User: This site on a Bacteroidota helix-turn-helix transcriptional regulator mixes greasy helical surfaces with arginines and acidic residues. How can an antibody Fv cover the hydrophobic parts while accommodating the charges?

Target: MKPPFLRRLLYFRRTLTRRLSQNGLTFRDLVKRIQEEVSKDLLKNSARSVAEIAFETGFSEQSAFSRAFKNWTNQSPLEFRKIR

Starting Fv: VH: QVQLVQSGAEVKKPGSSVKVSCKASGGSFSKYGIGWVRQAPGQGLEWVGSVLPRSGKTNYARKFQGRVTITADKSSNIAYMELTSLRFEDTAVYYCARENKPPGEDDDFYVPTAFAVWGQGTTVTVSS VL: QSALTQPPSASGSPGQSVTISCTGTYNNIALILVASWYQQHAGKVPKLMIFEVDKRPSGVPDRFSGSKSGNTASLTVSGLQAEDEADYYCSSYDFIYDILVFGGGTKLTVL

Predicted structure:
């Protein structure tokens, strides 16, 4: 099941894709950027588990989320949460 | 050519409620979103919420969730914003505004974007 | 704080060009892709100048233009005139939080 933010992005996909291509970016690039920002916000500002955050950001498995998050930030989700 | 005319100024005590009306004339009402934007004295614009009259779908700013109700009456072409549990910080001019484009035809979603037609504003003063 | 950051002020002389920026504070590039700009003279209601980043409503002079780069939308006013002295607000829909956001506003002074 897709998270609400992703459903809203898909609603505007055609317009967003057109605007992004002017800067050499894809719709997938936008989705990844927003997944990163939502993940950071939930890790710092909620008590949700890493598994819950993975689901709420559109990953089917916690392990896939943790790998993506580490690629984005060079930190595991738990390491990121503990910093302040 | 569409015009939005709002109800008159209100003076309210803390803890009370206010309901501001916004009547549309001279154009289509039901397929364009109606938003409410407020401006406290000397401050910037702040979105309160919006409604799409044809579906009744609403969207509210997080800080007003639970205290605001935005409705539209298609038969009279009037939109309303009711704000409850008023505080001194709610003192502001409240504008209604109509979006410049109809949203998409999918009534499952309503995403407010840009407001082209603005009402004259309604001053709400919260004072003890 | 707003999720959209604008400089509090900007200025230029008649005939010059001035650019006002609007930047997403948490790097939400989608905010900028649907950005709008409003002009508000003192004591008046806001007026839509730009929507969808770079589109002008009917009746808005073409010396007002919008653009974007990265996570920043820009409003450029060319051929600056005294009547352009006003407050300018950017606005956009935030796809993450499902809300409409206004920037804090920029007071444009014509020198």
């Amino acid at each position: 099941m897709k998270p609400p933010f992703l459903r809203r992005l898909l609603y505007f996909r055609r317009t967003l894709t057109r605007r992004l291509s002017q800067n050499g970016l894809t719709f997938r690039d936008l989705v990844k950027r927003i997944q990163e920002e939502v993940s950071k916000d939930l890790l710092k500002n909620s008590a949700r588990s890493v598994a819950e955050i993975a689901f709420e950001t559109g990953f089917s498995e916690q392990s896939a989320f943790s790998r993506a998050f580490k690629n984005w930030t060079n930190q595991s989700p738990l390491e990121f949460r503990k910093i302040r | 050519q569409v015009q939005l005319v709002q109800s008159g100024a209100e003076v309210k005590k803390p803890g009370s409620s206010v309901k501001v009306s916004c009547k549309a004339s001279g154009g289509s009402f039901s397929k364009y979103g109606i938003g409410w934007v407020r401006q406290a004295p000397g401050q910037g614009l702040e979105w309160v919420g919006s409604v799409l009259p044809r579906s009744g779908k609403t969207n509210y700013a997080r800080k007003f969730q639970g205290r605001v109700t935005i409705t539209a009456d298609k038969s009279s072409n009037i939109a309303y914003m009711e704000l409850t549990s008023l505080r001194f910080e709610d003192t502001a001019v409240y504008y209604c505004a109509r979006e410049n484009k109809p949203p998409g035809e999918d009534d499952d979603f309503y995403v407010p974007t840009a407001f082209a037609v603005w009402g004259q504003g309604t001053t709400v003063t919260v004072s003890s | 704080q707003s999720a959209l950051t604008q400089p509090p002020s900007a200025s230029g002389s008649p005939g010059q060009s001035v650019t006002i920026s609007c930047t997403g504070t948490y790097n939400n590039i989608a905010l900028i892709l649907v950005a709008s700009w409003y002009q508000q003279h003192a004591g008046k209601v806001p007026k839509l100048m730009i929507f969808e980043v770079d589109k002008r409503p009917s009746g808005v002079p073409d010396r007002f233009s919008g653009s974007k780069s990265g996570n920043t939308a820009s409003l450029t006013v060319s051929g600056l005139q005294a009547e352009d002295e006003a407050d300018y607000y950017c606005s956009s829909y935030d796809f993450i939080y499902d809300i409409l956001v206004f920037g804090g506003g920029t007071k444009l002074t014509v020198l």

Expert: The starting design sets light-chain F95 against target R8, L9 and F12, and light-chain L33 against target L16, R19 and L20. Heavy-chain CDR-H3 lies along target R7, R8, Y11 and F12. Numbering runs sequentially along each chain. All structures and binding effects described here are computed, and none is measured.

User: What does heavy-chain G104->F do in CDR-H3?

Expert: The variant is a better predicted binder and becomes the baseline. Glycine's backbone hydrogen bond to target Y11 gives way to phenylalanine packing against target F12, so added aromatic burial may explain the gain. Elsewhere, light-chain K68 and G70 gain hydrogen bonds to target N23, while light-chain D98 loses its salt bridge to target R8.

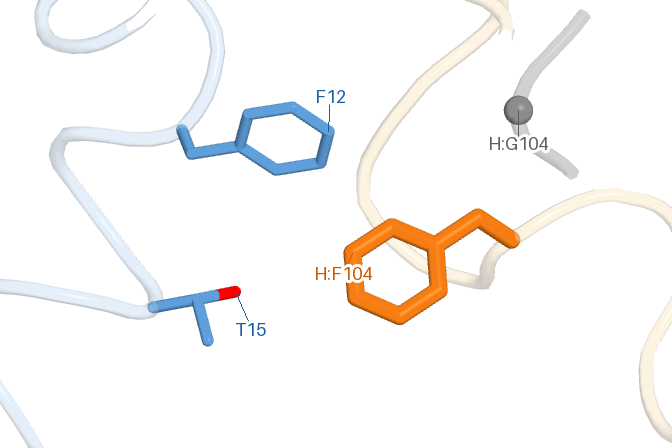
Heavy-chain G104->F near target F12 and T15, with the old binder laid onto the new pose, the old side chain gray, the new one orange and target residues blue. Here and below, any dashes link polar atoms that lie close in one sampled model; the description keeps to bonds found in a majority of the models.

User: What about light-chain F95->Y in CDR-L3?

Expert: Predicted binding is weaker, so the baseline stays. The phenylalanine rests on target L9 and F12, and its backbone hydrogen-bonds to target R8. A hydroxyl may be costly in such nonpolar surroundings, though the variant's pose is too uncertain to show this.

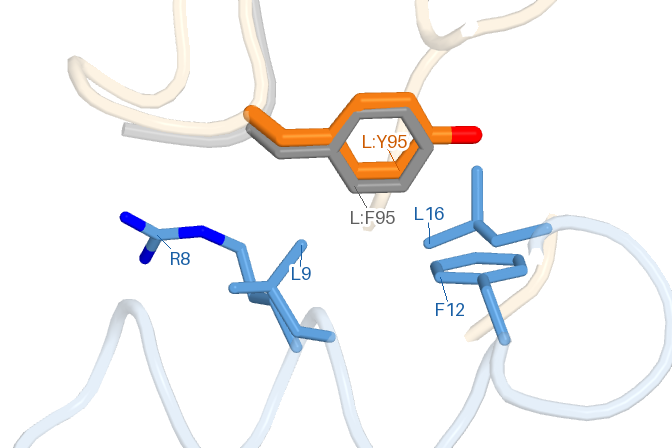
Light-chain F95->Y beside target R8, L9, F12 and L16.

User: And heavy-chain F109->I / light-chain N27->L?

Expert: The pair is predicted to bind far worse and is dropped. In the baseline, heavy-chain F109 lies against target R8, and light-chain N27, in CDR-L1, meets target R33 and E37. Removing a ring beside arginine or putting leucine among charges could each hurt, but the swaps come together and yield no reliable pose.

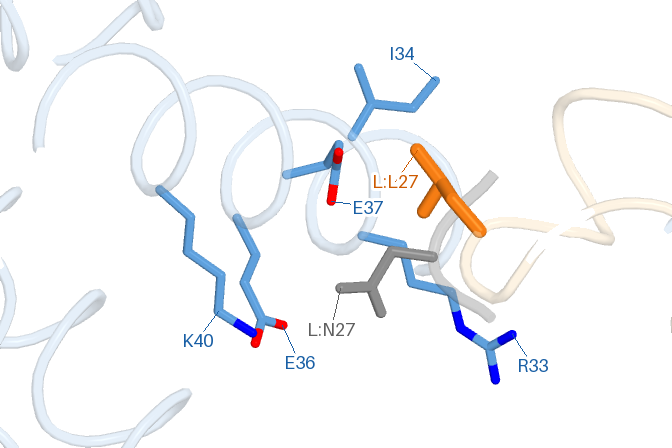
Light-chain N27->L near target R33, I34, E36, E37 and K40.

User: How does light-chain I96->A fare?

Expert: It is strongly disfavored by the calculation, and isoleucine stays. This CDR-L3 residue touches target I34 and E37 while its backbone hydrogen-bonds to target R8. Alanine is probably too short to keep that packing, although its placement is unresolved.

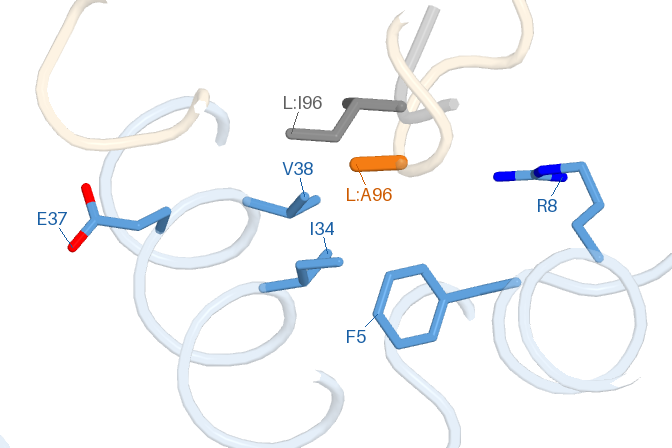
Light-chain I96->A with target F5, R8, I34, E37 and V38.

User: What happens with light-chain I32->N in CDR-L1?

Expert: Predicted binding is much weaker, and the swap is discarded. The isoleucine only grazes target N23, and the variant has no dependable pose, so the contacts do not explain the loss. The side chain might help shape its own loop.

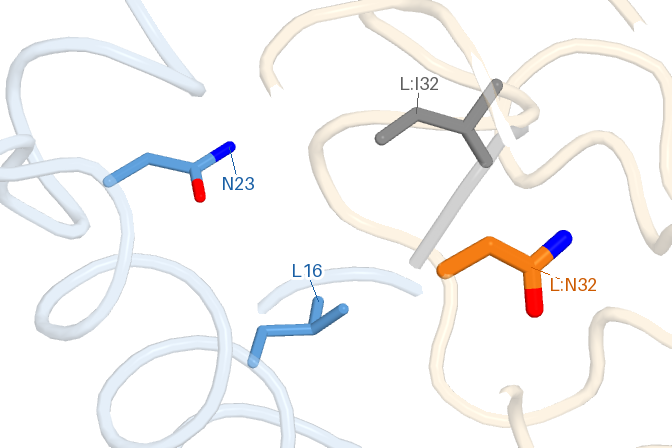
Light-chain I32->N laid onto the earlier design's pose, near target L16 and N23.

User: What of light-chain L33->F / D54->R?

Expert: This is a far poorer predicted binder, so neither swap is kept. Light-chain L33 nestles against target R19 and L20, while D54, in CDR-L2, just brushes that arginine. The new arrangement is uncertain. Crowding by the ring and repulsion between arginines are both plausible, and this variant cannot separate them.

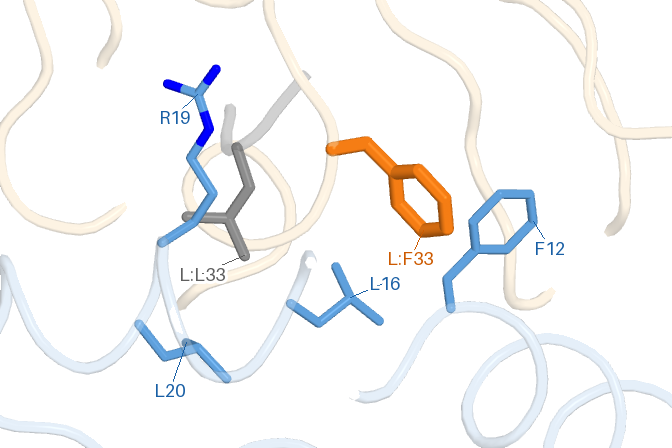
Light-chain L33->F laid onto the earlier design's pose, beside target F12, L16, R19 and L20.

User: And heavy-chain F109->Y alone?

Expert: It is predicted to bind worse, leaving the baseline unchanged. Phenylalanine leans on target R8, whereas the tyrosine variant cannot be placed with confidence. Since the ring is retained, the added hydroxyl seems to be the liability.

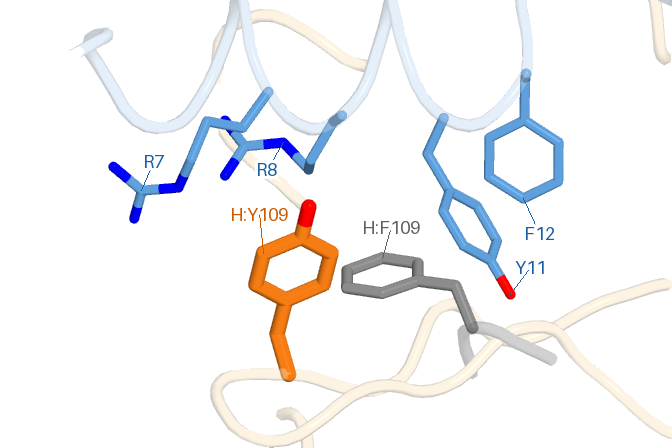
Heavy-chain F109->Y laid onto the earlier design's pose, with target R7, R8, Y11 and F12.

User: What comes of heavy-chain A114->P / light-chain V34->I?

Expert: Predicted binding is stronger, and both swaps enter the baseline. Neither position, in CDR-H3 and CDR-L1 respectively, touches the target consistently before or after, and heavy-chain F104 loses its packing with target F12. The contacts therefore leave the gain unexplained. Proline might stiffen one loop, or isoleucine fill space beneath the other.

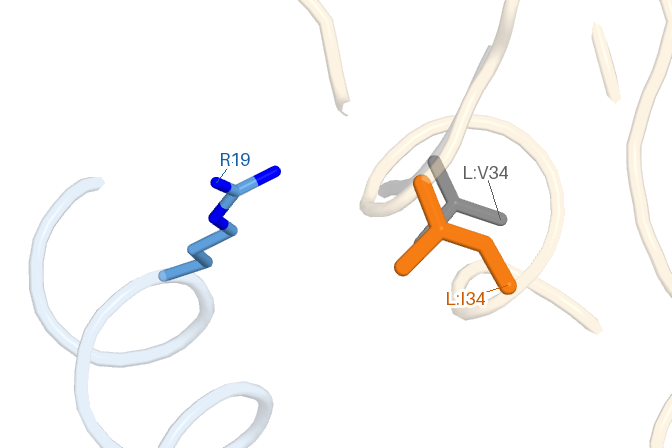
Light-chain V34->I with target R19.

User: How about heavy-chain F104->P / heavy-chain F109->Y / light-chain D98->N?

Expert: The calculation strongly disfavors the set, and it is left behind. In the baseline, heavy-chain F104 now rests on target Y11, heavy-chain F109 on target R7 and R8, and light-chain D98 on target R8. No trustworthy pose emerges for the variant. The tyrosine is already disfavored alone, and proline removes an aromatic face, but their shares are unknown.

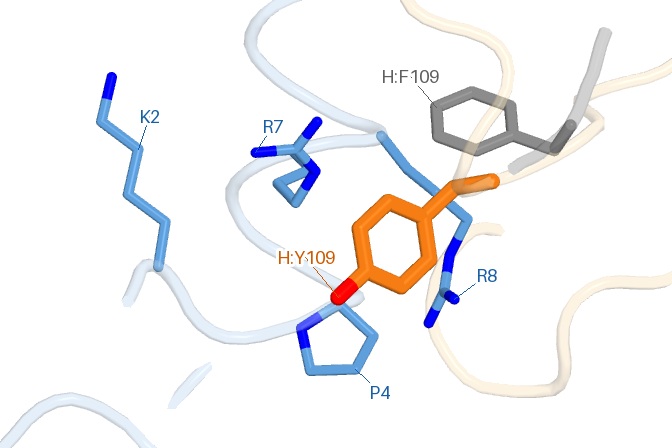
Heavy-chain F109->Y near target K2, P4, R7 and R8.

User: And heavy-chain F104->Y / heavy-chain D106->S / light-chain D98->L?

Expert: This variant is predicted to bind much worse, so the baseline holds. The original residues respectively pack against target Y11, form a salt bridge with target R7 and lie against target R8. The new contacts are unclear, but removing two acids beside these arginines plausibly weakens electrostatic attraction.

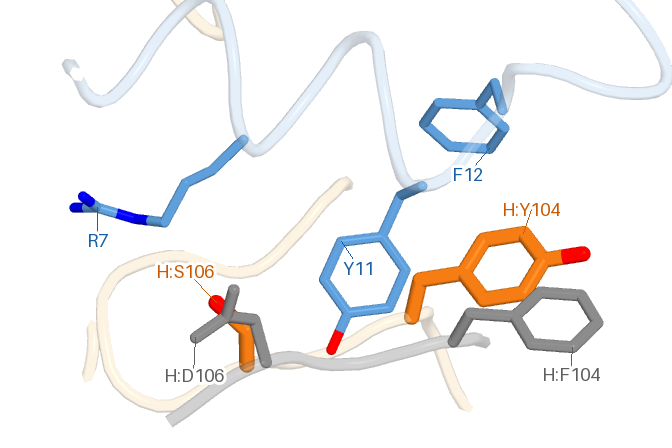
Heavy-chain F104->Y / D106->S beside target R7, Y11 and F12.

User: What does heavy-chain F109->Y / light-chain I96->T give?

Expert: It gives a much poorer predicted binder, which is not carried forward. The tyrosine keeps contact with target R8 but loses R7. The threonine touches target E37 and V38, giving up isoleucine's packing with target I34 and its backbone hydrogen bond to R8. Light-chain F95 also loses its backbone bond to that arginine, although light-chain D98 regains a salt bridge there. A looser hold around target R8 may be responsible, with neither swap singled out.

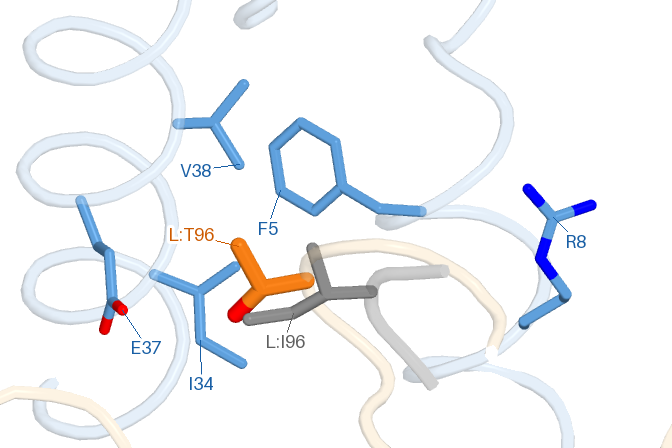
Light-chain I96->T among target F5, R8, I34, E37 and V38.

User: What about light-chain F95->I / I96->T / D98->N?

Expert: The calculation favors this variant, and it becomes the baseline. Like phenylalanine, the isoleucine covers target R8, L9 and F12. The threonine keeps target I34 but lets go of E37, both backbone hydrogen bonds to target R8 survive, and the asparagine still lies against that arginine.

Elsewhere, light-chain I34 and Y93 gain packing with target F12, and heavy-chain F109 reaches target P4. Light-chain K55 no longer sits close to the like charge of target R19, though light-chain Y93 loses a hydrogen bond to target R8. Smaller branched side chains may let the surrounding loops settle closer, but the credit belongs to the set.

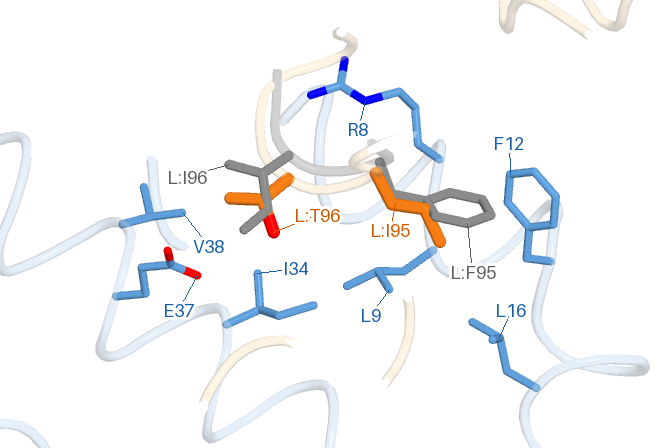
Light-chain F95->I / I96->T with target R8, L9, F12, I34 and E37.

User: From there, what does light-chain I95->T do?

Expert: Predicted binding is far weaker, so isoleucine remains. Threonine touches the same target residues, R8, L9 and F12, and keeps the backbone hydrogen bond, while light-chain A30 moves from target L30 to L16. The contacts alone hardly explain so large a loss. As with tyrosine here, the likely cost is a hydroxyl in a greasy patch.

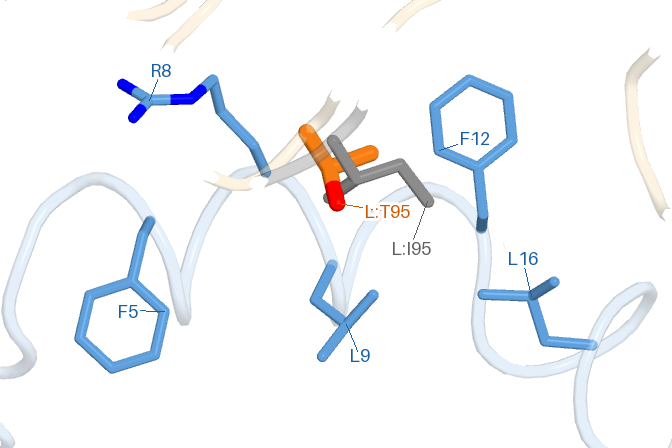
Light-chain I95->T beside target F5, R8, L9, F12 and L16.

User: And heavy-chain N100->F / heavy-chain A116->D / light-chain Y97->R?

Expert: The variant is a poorer predicted binder and is set aside. Light-chain Y97 only skims target R8, E37, V38 and D41, whereas arginine forms a salt bridge with E37. The two CDR-H3 positions make no lasting target contact in either design. The contacts do not account for the decline, which might arise within the antibody.

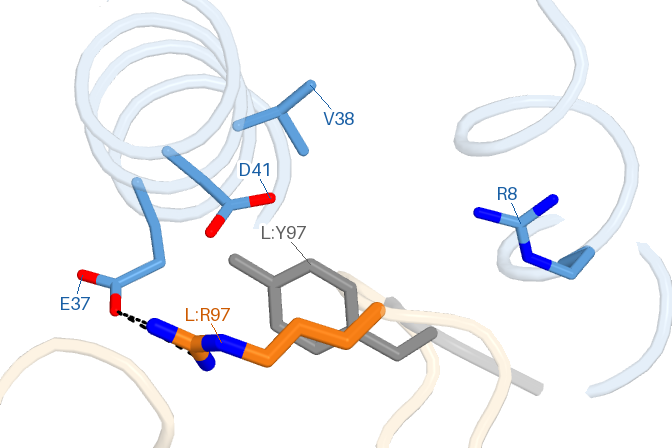
Light-chain Y97->R near target R8, E37, V38 and D41.

User: How does light-chain A30->Q / I95->Y / N98->W turn out?

Expert: It is predicted to bind far worse, and the baseline stands. The pose shifts, and glutamine loses alanine's contact with target L30. Tyrosine meets target L16 in place of R8, L9 and F12, losing the backbone hydrogen bond, while tryptophan spreads across target R8, F12 and L16. Heavy-chain F109 also leaves target P4 and R7. The combined bulk probably pushes the Fv out of position.

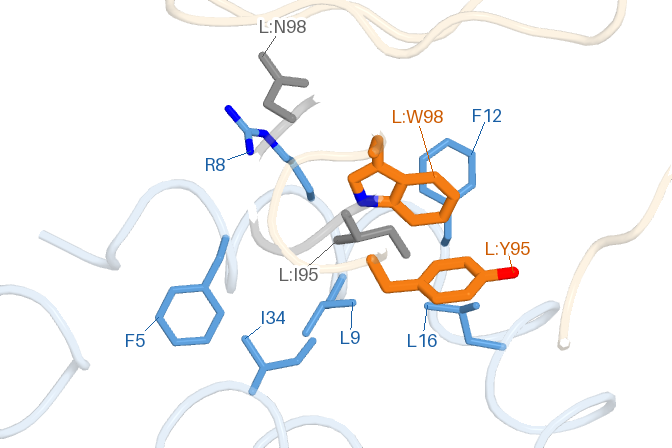
Light-chain I95->Y / N98->W with target R8, L9, F12 and L16.

User: Which design is best overall?

Expert: It carries heavy-chain G104->F / A114->P and light-chain V34->I / F95->I / I96->T / D98->N. It is predicted to bind far better than the start, with a confidently modelled interface.

Final Fv: VH: QVQLVQSGAEVKKPGSSVKVSCKASGGSFSKYGIGWVRQAPGQGLEWVGSVLPRSGKTNYARKFQGRVTITADKSSNIAYMELTSLRFEDTAVYYCARENKPPFEDDDFYVPTPFAVWGQGTTVTVSS VL: QSALTQPPSASGSPGQSVTISCTGTYNNIALILIASWYQQHAGKVPKLMIFEVDKRPSGVPDRFSGSKSGNTASLTVSGLQAEDEADYYCSSYDITYNILVFGGGTKLTVL

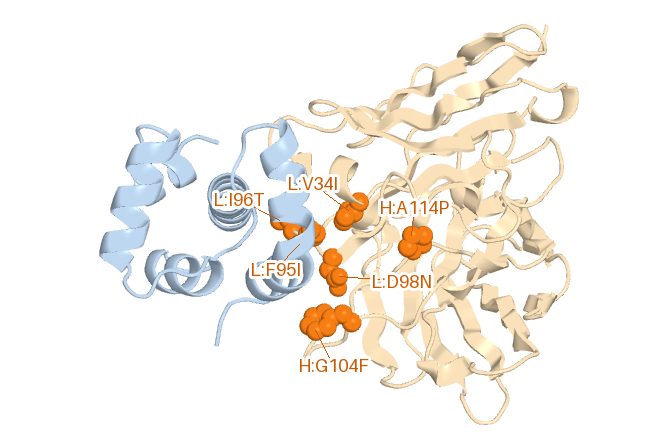
The whole final complex, with the target pale blue, the binder pale orange and side chains that differ from the start as orange spheres.

User: So what does this target want from a binder?

Expert: The predictions favor nonpolar cover for its helices, with polar partners for its arginines. Light-chain 95 suits a hydrophobic residue over target L9 and F12, supported by light-chain I34 and Y93 and heavy-chain V111. Light-chain 96 suits a branched side chain that reaches target I34, and the backbone at both 95 and 96 holds target R8.

Around that core, the favored design has phenylalanines at heavy-chain 104 and 109, leucine at light-chain 33 against target L16, R19 and L20, and a small light-chain A30 against target L30. Heavy-chain D106 and D108 pair with target R7, and heavy-chain R62 with target D41.

Single swaps argue against hydroxyls at light-chain 95 or heavy-chain 109, alanine at light-chain 96 and asparagine at light-chain 32. Less certainly, the combined variants suggest avoiding extra bulk in the light-chain contact loops and loss of the acid at heavy-chain 106.